# Side-chain swaps in an antibody against a bacterial carrier domain

The target is a bacterial carrier domain-containing protein, and the sequence here may be just one domain of it. The site is largely helical, with adjoining loops, and mixes methionines and other nonpolar residues with polar and acidic ones.

Target sequence: MTRDRIFNIIVQNTCVVIPELEGHSFVETDRLADLGANSMDRAEIVMMTLESLSLKIPLIELVSAKNIGKLADLLHEKHQST

Starting antibody Fv: VH: QVQLVQSGAEVKKPGASVKVSCKASGYTFTDHWMHWVRQAPGQGLEWVGWISLKRGITFYAQKFRGRVTMTRDTSISTAYMELSRLRSDDTAVYYCARFTNIGGYSFIDYWGRGTLVTVSS VL: QAVLTQPPSVSGAPGQRVTISCTGSSSNMGDDNDVHWYQQLPGTAPKLLIYGNNNRPSGVPDRFSGSKSGTSASLAITGLQAEDEADYYCQSSPSLLGYLVFGGGTQLTVL

Predicted complex (target, then binder):
């Protein structure tokens, strides 16, 4: 699964949790908190994305992802090692 | 007025399972998340996990993964926590706790009264 | 499991001021982690006392106050009363994961 496809999955799940963002032009440097996601919204988006990728990793490993681009990079790395 | 009414006390043998219920009233159930927190006798608060009441997405503390299942039934505004393969050190009061977001802060604002689960042979 | 650090017990005489500290790390009590406080009277469920570091919900007397600086937070109780005898817990949420980190609890005794 390509890195760009993982990025699109993150975007799709973000729009499910926060429908107001449908039509927003997502960029690599977008931060979910800046887009209006509260702490539980962000947790839901991450959990939905892990389920979509069939990844079972400790969530603490994702803390370093500061924006959705870094999150996609990290998830792509973890997905390739399975 | 917000109310979280929990099921009654349970006495279980080691190896059994228990399912605790938490019926909510006085607010829109699916607008919130539910956390479960337990407290062993004479001990502090220990977080068990959360469930999204809208979507049913769950996240459990590492200690409980593989033994805990959180569910909800939105038609009756009720959340559930099931703990399997019970041990004596699972003896505790189990709380449901409503999680809310107010003014940019996210926190527990209401607790159920607790359900005592006693595990003894 | 991570636990925020609180003193196990504090005590004070009626009318006095006491403080209860709560200390964490930059990962669970940094700039992005707010602190909340719960009071647990003997034999009862916890009850929200302070949220968002220093906000009092309706019904909480103004003699209770909270503050946070760096990775430390504090609950202050002035005009100590007998009914304040309880266990007190701090709690923070990490910014990403949605899990809750509790303090170990502080038993307040009114002398």
């Amino acid at each position: 699964m390509t890195r760009d496809r993982i990025f699109n999955i993150i975007v799709q799940n973000t729009c499910v949790v926060i429908p107001e963002l449908e039509g927003h032009s997502f960029v690599e440097t977008d931060r979910l908190a800046d887009l209006g996601a509260n702490s539980m919204d962000r947790a839901e988006i991450v959990m939905m994305t892990l389920e979509s990728l069939s990844l079972k990793i400790p969530l603490i490993e994702l803390v370093s992802a500061k924006n959705i681009g870094k999150l996609a990079d990290l998830l792509h790395e973890k997905h390739q090692s399975t | 007025q917000v109310q979280l009414v929990q099921s009654g006390a349970e006495v279980k043998k080691p190896g059994a399972s228990v399912k605790v219920s938490c019926k909510a009233s006085g607010y829109t159930f699916t607008d919130h998340w539910m956390h479960w927190v337990r407290q062993a006798p004479g001990q502090g608060l220990e977080w068990v996990g959360w469930i999204s009441l809208k979507r049913g997405i769950t996240f459990y503390a590492q200690k409980f993964r593989g033994r805990v299942t959180m569910t909800r039934d939105t038609s009756i505004s009720t959340a559930y926590m099931e703990l399997s393969r019970l041990r004596s050190d699972d003896t505790a009061v189990y709380y449901c706790a409503r999680f809310t977001n107010i003014g940019g802060y996210s926190f527990i604002d209401y607790w159920g009264r607790g359900t005592l689960v006693t595990v003894s042979s | 499991q991570a636990v925020l650090t609180q003193p196990p017990s504090v005590s004070g005489a009626p009318g006095q001021r006491v403080t209860i500290s709560c200390t964490g790390s930059s990962s669970n009590m940094g700039d992005d982690n707010d602190v909340h406080w719960y009071q647990q009277l003997p034999g009862t469920a916890p009850k929200l006392l302070i949220y968002g570091n220093n906000n009092r919900p309706s019904g909480v007397p103004d003699r209770f106050s909270g503050s946070k600086s760096g990775t430390s937070a504090s609950l202050a109780i002035t005009g100590l009363q007998a009914e304040d005898e309880a266990d007190y817990y701090c709690q923070s949420s990490p910014s990403l994961l949605g899990y809750l980190v509790f303090g170990g609890g502080t038993q307040l005794t009114v002398l």

All structures and outcomes here come from computer prediction, and none has been measured in the laboratory. Antibody residues carry H: for the heavy chain or L: for the light chain, while target residues have no prefix. Numbering is sequential along each chain and follows no antibody scheme. Each trial is made on, and compared with, the best design so far, called the baseline.

## Trial 1: H:W33T

In CDR-H1, H:W33 rests against M40 and hydrogen-bonds to E44. What happens with threonine in its place?

Result: Predicted affinity decreases, and the baseline stays. No reliable pose emerges, but threonine is probably too short to cover M40 while reaching E44.

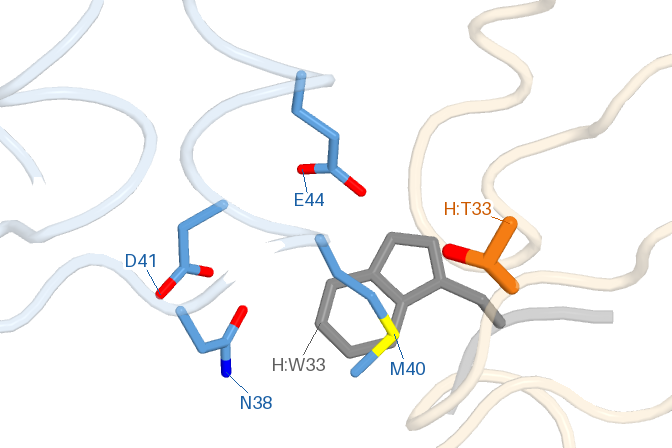
H:W33T near N38, M40, D41 and E44, with the old side chain gray, the new one orange and target residues blue. In every panel, a dashed line is a polar contact in that particular model; some don't hold up in repeat predictions, and the text doesn't count them.

## Trial 2: L:L96Y

L:L96 in CDR-L3 touches L62. How does a larger, aromatic tyrosine fare?

Result: Predicted affinity is about the same, so the swap is not kept. Tyrosine contacts L32, R42, V46, A65 and K66 and hydrogen-bonds to the K66 backbone, while H:W33 adds packing against E44. Giving up L62 may offset these gains.

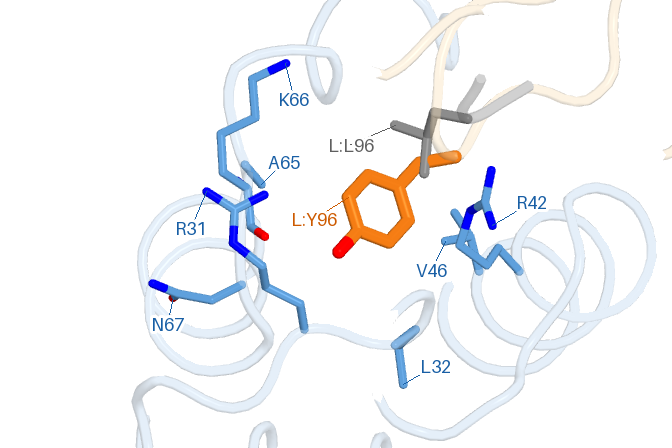
L:L96Y among L32, R42, V46, A65 and K66.

## Trial 3: H:S52K

H:S52 in CDR-H2 hydrogen-bonds to E44. What does a positively charged lysine do opposite this acid?

Result: The modelled interface deteriorates sharply, and serine stays. The antibody cannot be placed with confidence. Lysine may be too long for the space, despite its complementary charge.

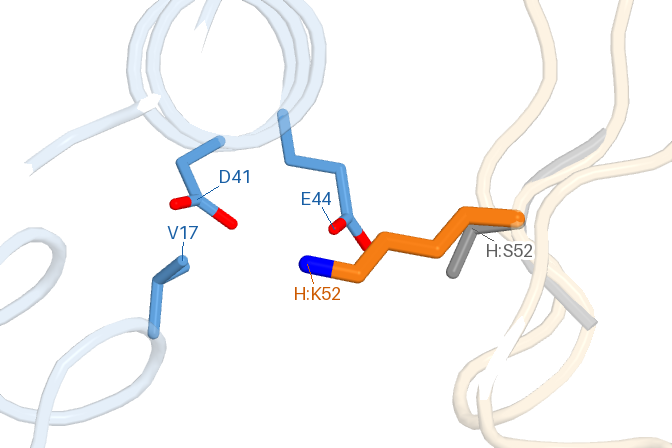
H:S52K laid onto the baseline pose, with V17, D41 and E44.

## Trial 4: L:L97F

L:L97 in CDR-L3 lies against L59 and V63. How does phenylalanine compare?

Result: Predicted affinity holds roughly steady, and the baseline is unchanged. The ring keeps both partners and adds L62, suggesting that this nonpolar patch accepts either side chain.

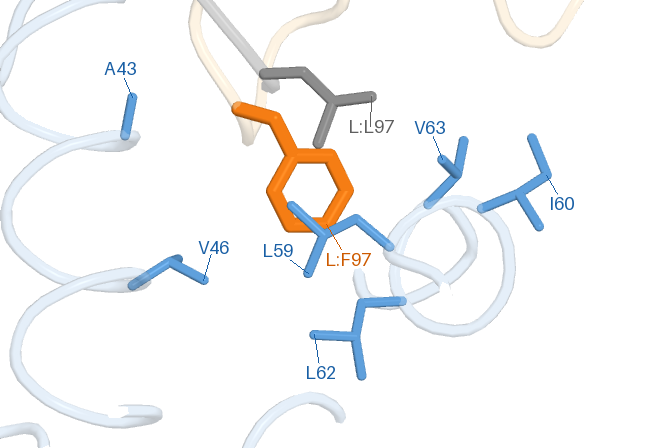
L:L97F beside L59, L62 and V63.

## Trial 5: H:W50L + L:L97Q

H:W50 in CDR-H2 spans M40, A43, E44 and M47, while L:L97 meets L59 and V63. What follows when the first shrinks and the second turns polar?

Result: Predicted affinity decreases greatly, and both swaps are dropped. There is no trustworthy pose to inspect. Each swap removes nonpolar surface, so either could be responsible.

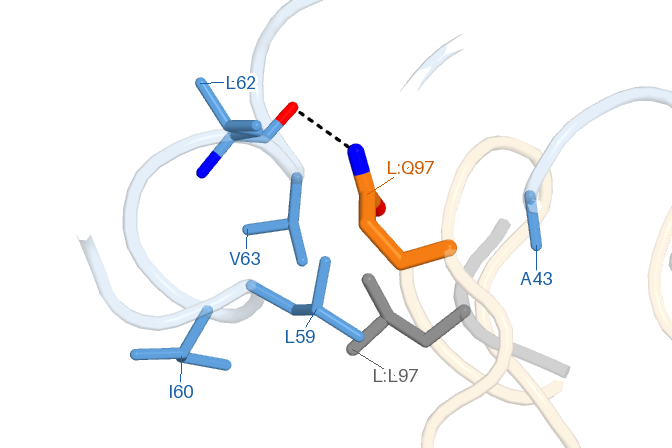
The L:L97Q swap of this pair, with L59, L62 and V63.

## Trial 6: H:W50V

What if H:W50 alone changes, presenting valine to M40, A43, E44 and M47?

Result: The modelled interface deteriorates, so tryptophan remains. The pose is uncertain, but a small branched side chain probably cannot fill the space that the broad indole ring occupies beside the helix.

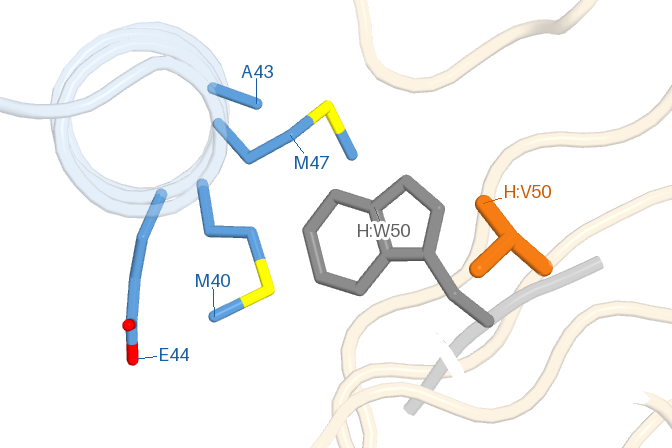
H:W50V with M40, A43, E44 and M47.

## Trial 7: L:G98L

L:G98 in CDR-L3 only grazes M40 and A43. What comes of replacing this flexible glycine with leucine?

Result: Predicted affinity increases greatly, and this variant becomes the baseline. Leucine packs against S39 and M40, and the pose shifts. H:W33 gains packing with A43 and E44, and L:L97 with V46. Meanwhile H:W50 leaves M40 and A43, and the L:S95 backbone loses its hydrogen bond to R42. Leucine likely fills a gap beside M40, though the repositioning may contribute too.

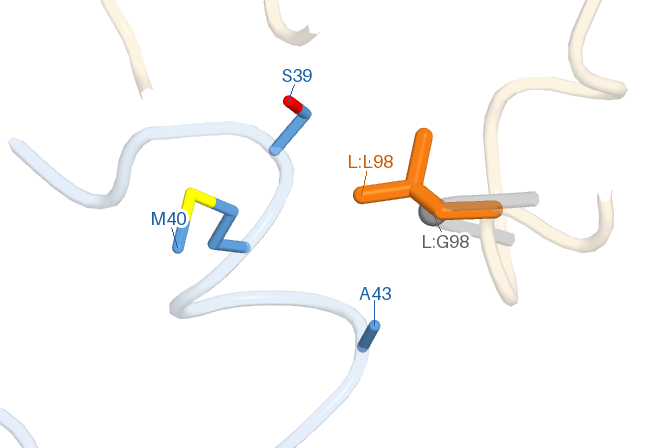
L:G98L next to S39, M40 and A43.

## Trial 8: H:R55F

H:R55 in CDR-H2 touches V17 and forms a salt bridge with E44. What is the effect of an uncharged phenylalanine?

Result: The modelled interface improves, and the swap joins the baseline. The ring contacts V16, V17, E44 and M48. Covering these mostly nonpolar residues seems worth more than the salt bridge, whose charges must shed water to pair.

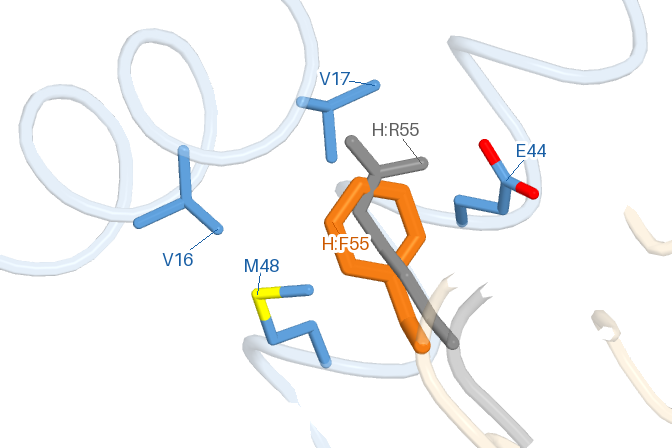
H:R55F with V16, V17, E44 and M48.

## Trial 9: H:T100W

H:T100 in CDR-H3 has only marginal contact with M40. What does the bulk of tryptophan do here?

Result: There is little change in predicted affinity, and threonine stays. Tryptophan also just brushes M40, so the side chain may point away from the target.

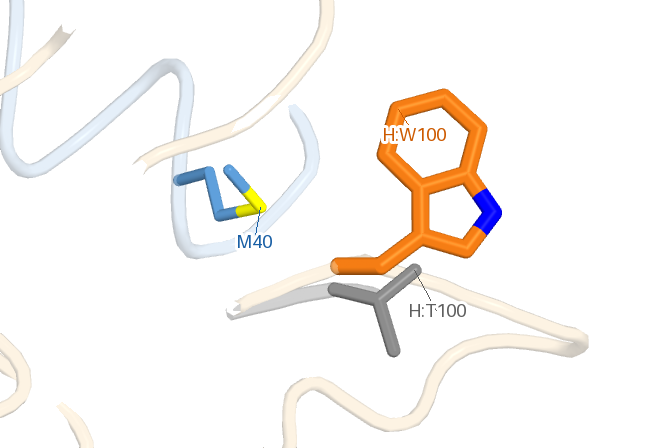
H:T100W and M40.

## Trial 10: H:W33Y + H:F99Y

H:W33 now covers M40, A43 and E44 and hydrogen-bonds to E44, while H:F99 in CDR-H3 leans on M40. How does tyrosine serve at both positions?

Result: The modelled interface deteriorates severely, and neither swap is kept. No dependable pose is found. Tyrosine could misplace the hydrogen-bond donor at H:33 or bury a hydroxyl at H:99, and this trial cannot separate those possibilities.

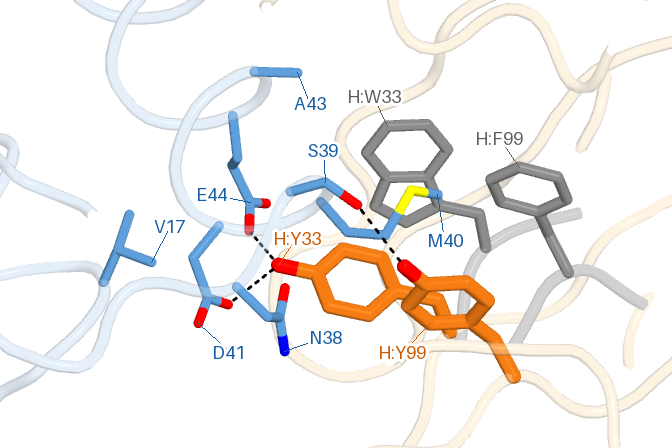
H:W33Y + H:F99Y around S39, M40, A43 and E44.

## Trial 11: H:S52N + H:T58M

H:S52 touches and hydrogen-bonds to E44, while H:T58, also in CDR-H2, skims M47 and E51. What happens when both grow?

Result: Predicted affinity decreases, leaving the baseline in place. Asparagine keeps the E44 contacts and methionine remains peripheral, but H:F55 loses touch with E44. Crowding by asparagine is plausible, although neither swap is tested alone.

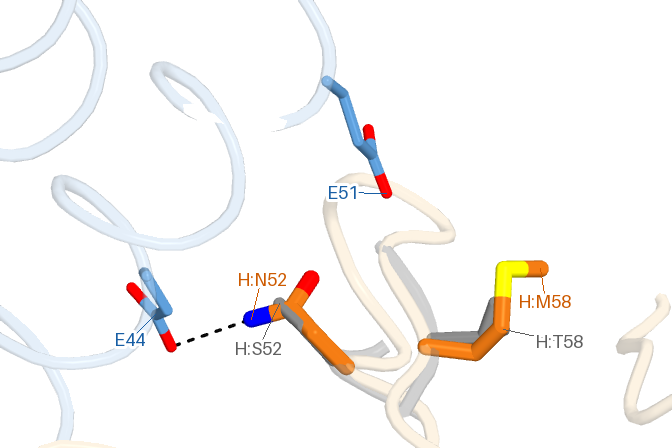
H:S52N + H:T58M with E44 and E51.

## Trial 12: H:W33T

The baseline has acquired L:G98L + H:R55F since trial 1, and H:W33 meets M40, A43 and E44. How does threonine fare in this setting?

Result: Predicted affinity decreases steeply, and tryptophan is retained. Threonine reaches only M40, with no hydrogen bond to E44. H:W50 picks up A43 as L:L97 loses it. The indole's combination of a broad face and a hydrogen-bond donor appears hard to replace.

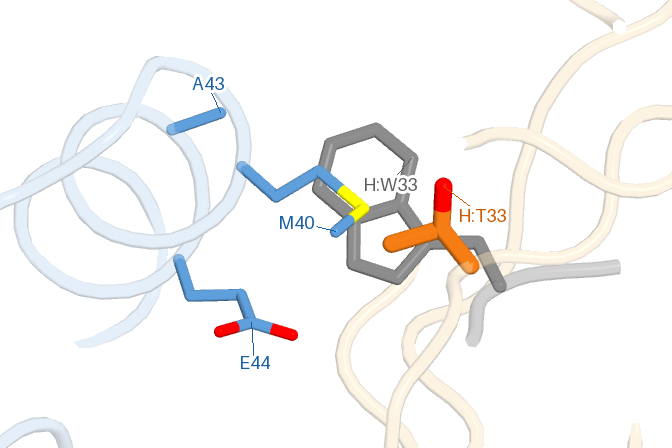
H:W33T beside M40, A43 and E44.

## Trial 13: H:T100A

H:T100 still hardly reaches M40. What does trimming it to alanine do?

Result: The modelled interface is about as good as before, and the baseline stands. Alanine makes the same glancing contact. With both large and small replacements tolerated, this side chain probably contributes little.

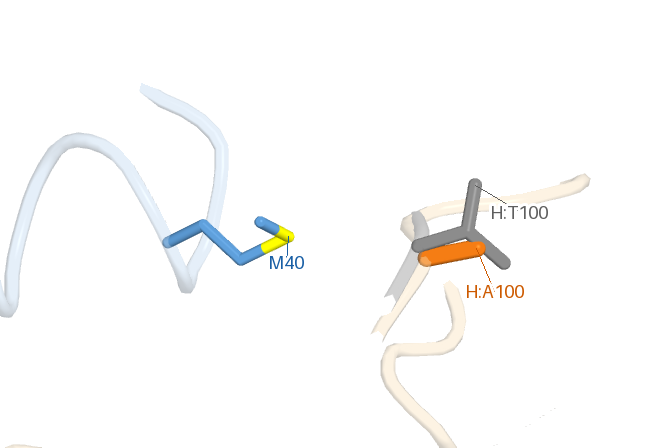
H:T100A and M40.

## Trial 14: H:S52Y

H:S52 offers a hydroxyl to E44. What if tyrosine carries that group on a ring instead?

Result: A large decrease in predicted affinity leaves serine in place. Tyrosine hydrogen-bonds to E44 and packs against E44 and M47, but the pose moves. H:W33 loses its E44 hydrogen bond, and H:F55 gives up V16 and V17 while gaining E51. H:W50 reaches L59, and H:N101 hydrogen-bonds to N38. The ring seems to push the antibody into a poorer fit despite these new contacts.

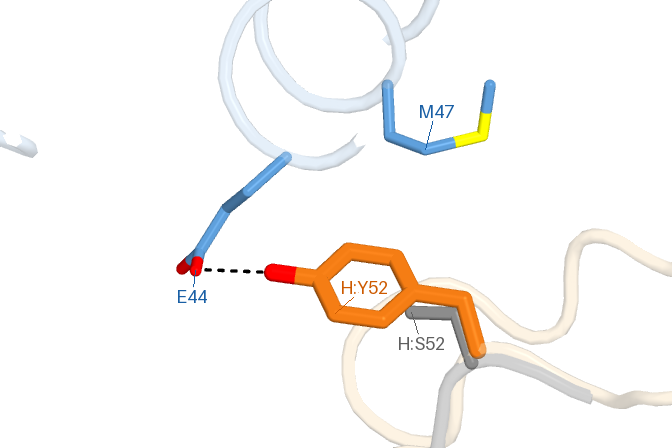
H:S52Y with E44 and M47, the baseline antibody laid onto the new pose.

## Trial 15: H:F99G + H:N101Q

In CDR-H3, H:F99 contacts M40 and H:N101 contacts N38. What comes of removing the ring and lengthening the amide?

Result: The modelled interface deteriorates greatly, and the pair is set aside. Glycine makes no consistent contact, while glutamine keeps N38 and hydrogen-bonds to the backbone and side chain of S39. H:W50 gains A43, but H:W33 loses A43 and E44, including its hydrogen bond. The phenylalanine may help brace H:W33, though the effects of the two swaps cannot be separated.

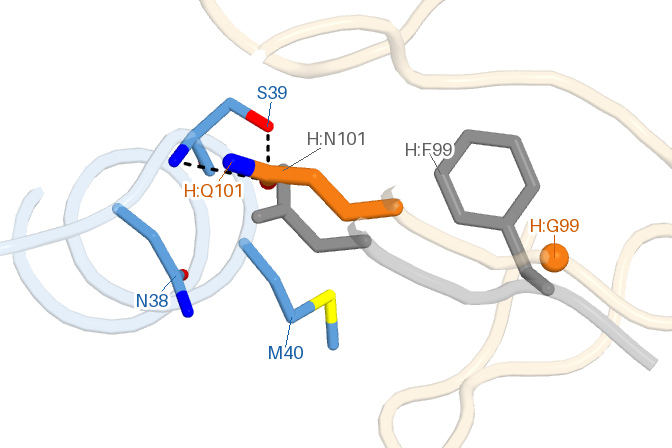
H:F99G + H:N101Q near N38, S39 and M40.

## Trial 16: H:T100M + L:L98H

H:T100 sits at the fringe of M40, and L:L98 presses against S39 and M40. How do methionine and histidine compare?

Result: Predicted affinity decreases, so neither is carried forward. Methionine scarcely meets M40, while histidine touches and hydrogen-bonds to S39 but lacks the M40 contact. The earlier tolerance at H:100 makes the polar histidine the likelier cause, without proving it.

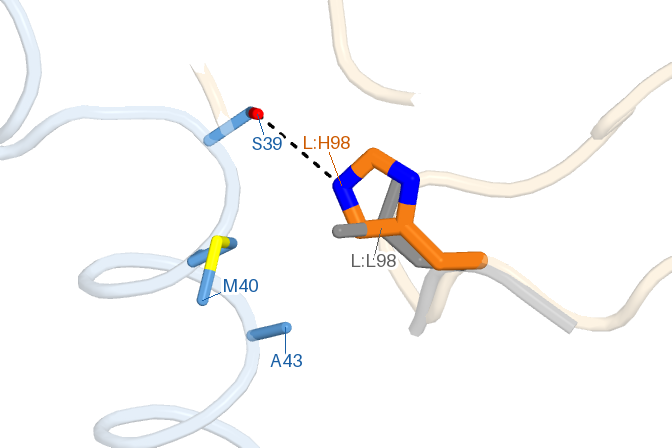
The L:L98H swap of this pair, with S39, M40 and A43.

## Trial 17: H:I57L + H:F59V

In CDR-H2, H:I57 lies against E44, M47 and M48, and H:F59 against M47 and L59. What happens when the first changes its branching and the second shrinks?

Result: The modelled interface improves, and both swaps enter the baseline. The new residues keep the same partners. Framework residue H:W47 now reaches L59, and L:L97's loop neighbour L:S95 hydrogen-bonds to the L59 backbone. Together the swaps may let the antibody settle closer there, but neither can be credited alone.

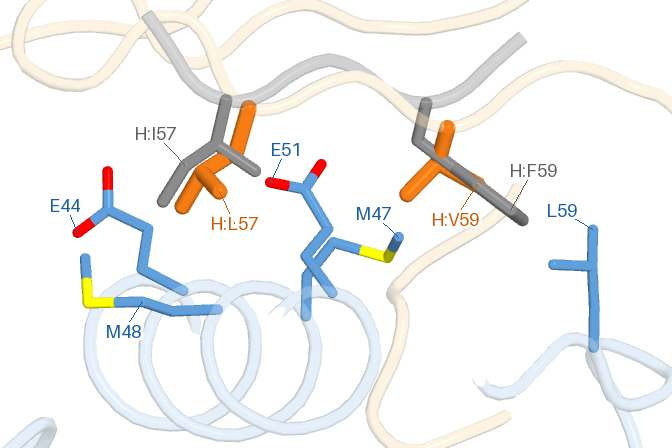
H:I57L + H:F59V with E44, M47, M48 and L59.

## Trial 18: H:S52R

H:S52 still touches and hydrogen-bonds to E44. How does arginine, a common partner for glutamate, fare here?

Result: Predicted affinity decreases sharply, and the baseline is kept. No convincing pose is available to explain why. As with lysine and tyrosine, lack of room is a reasonable inference.

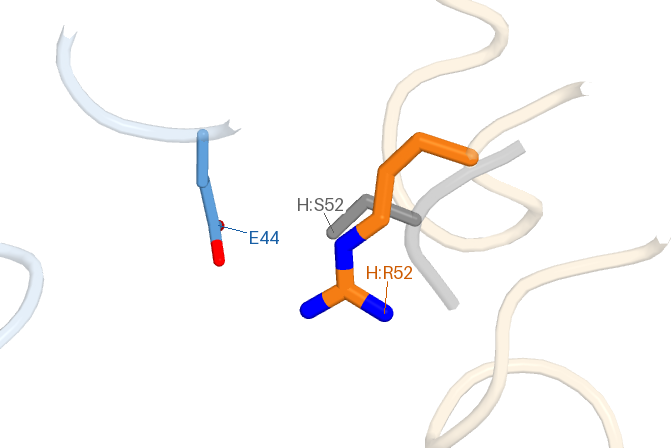
H:S52R and E44.

## The final design: H:R55F + H:I57L + H:F59V + L:G98L

The best design in the series is the one from trial 17. Its interface is modelled with confidence, and its predicted affinity is far above that of the start.

Final sequence: VH: QVQLVQSGAEVKKPGASVKVSCKASGYTFTDHWMHWVRQAPGQGLEWVGWISLKFGLTVYAQKFRGRVTMTRDTSISTAYMELSRLRSDDTAVYYCARFTNIGGYSFIDYWGRGTLVTVSS VL: QAVLTQPPSVSGAPGQRVTISCTGSSSNMGDDNDVHWYQQLPGTAPKLLIYGNNNRPSGVPDRFSGSKSGTSASLAITGLQAEDEADYYCQSSPSLLLYLVFGGGTQLTVL

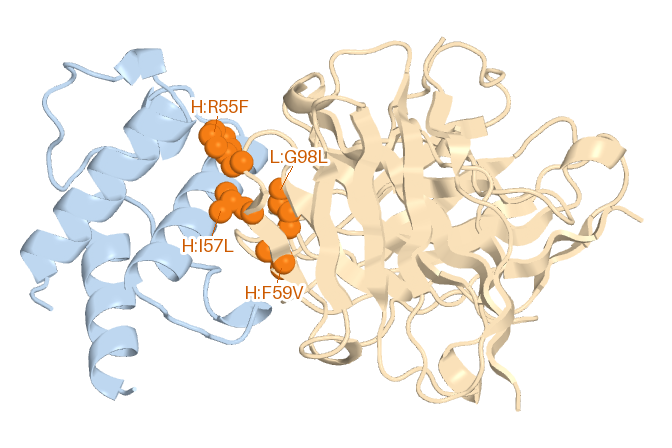
The whole final complex, with the target pale blue, the antibody pale orange and side chains that differ from the start as orange spheres.

## What this target wants from a binder

The predictions favor nonpolar cover around M40, supplied by H:W33, H:F99 and L:L98. At E44 they favor neutral hydrogen-bond donors that fit the space: the indole of H:W33 and the small hydroxyl of H:S52. Nearby, H:N101 meets N38 and H:S106 hydrogen-bonds to S39.

Across the rest of the site, the predictions favor hydrophobic side chains of suitable shape. These are phenylalanine at H:55 over V16, V17 and M48, the pairing of H:L57 and H:V59 around M47, and leucine or phenylalanine at L:97 against L59. Tryptophan is preferred to valine at H:50 in the starting pose, although it is not among the main final contacts.

The changes to avoid, by these predictions, are long or bulky residues at H:52, even positively charged ones, a small residue at H:33, and glycine at L:98. Replacing H:F99 or putting histidine at L:98 also looks unfavorable, though that evidence comes only from paired swaps. The swaps tried alone at H:100 and L:96 make little difference, and added contacts do not by themselves mean higher predicted affinity.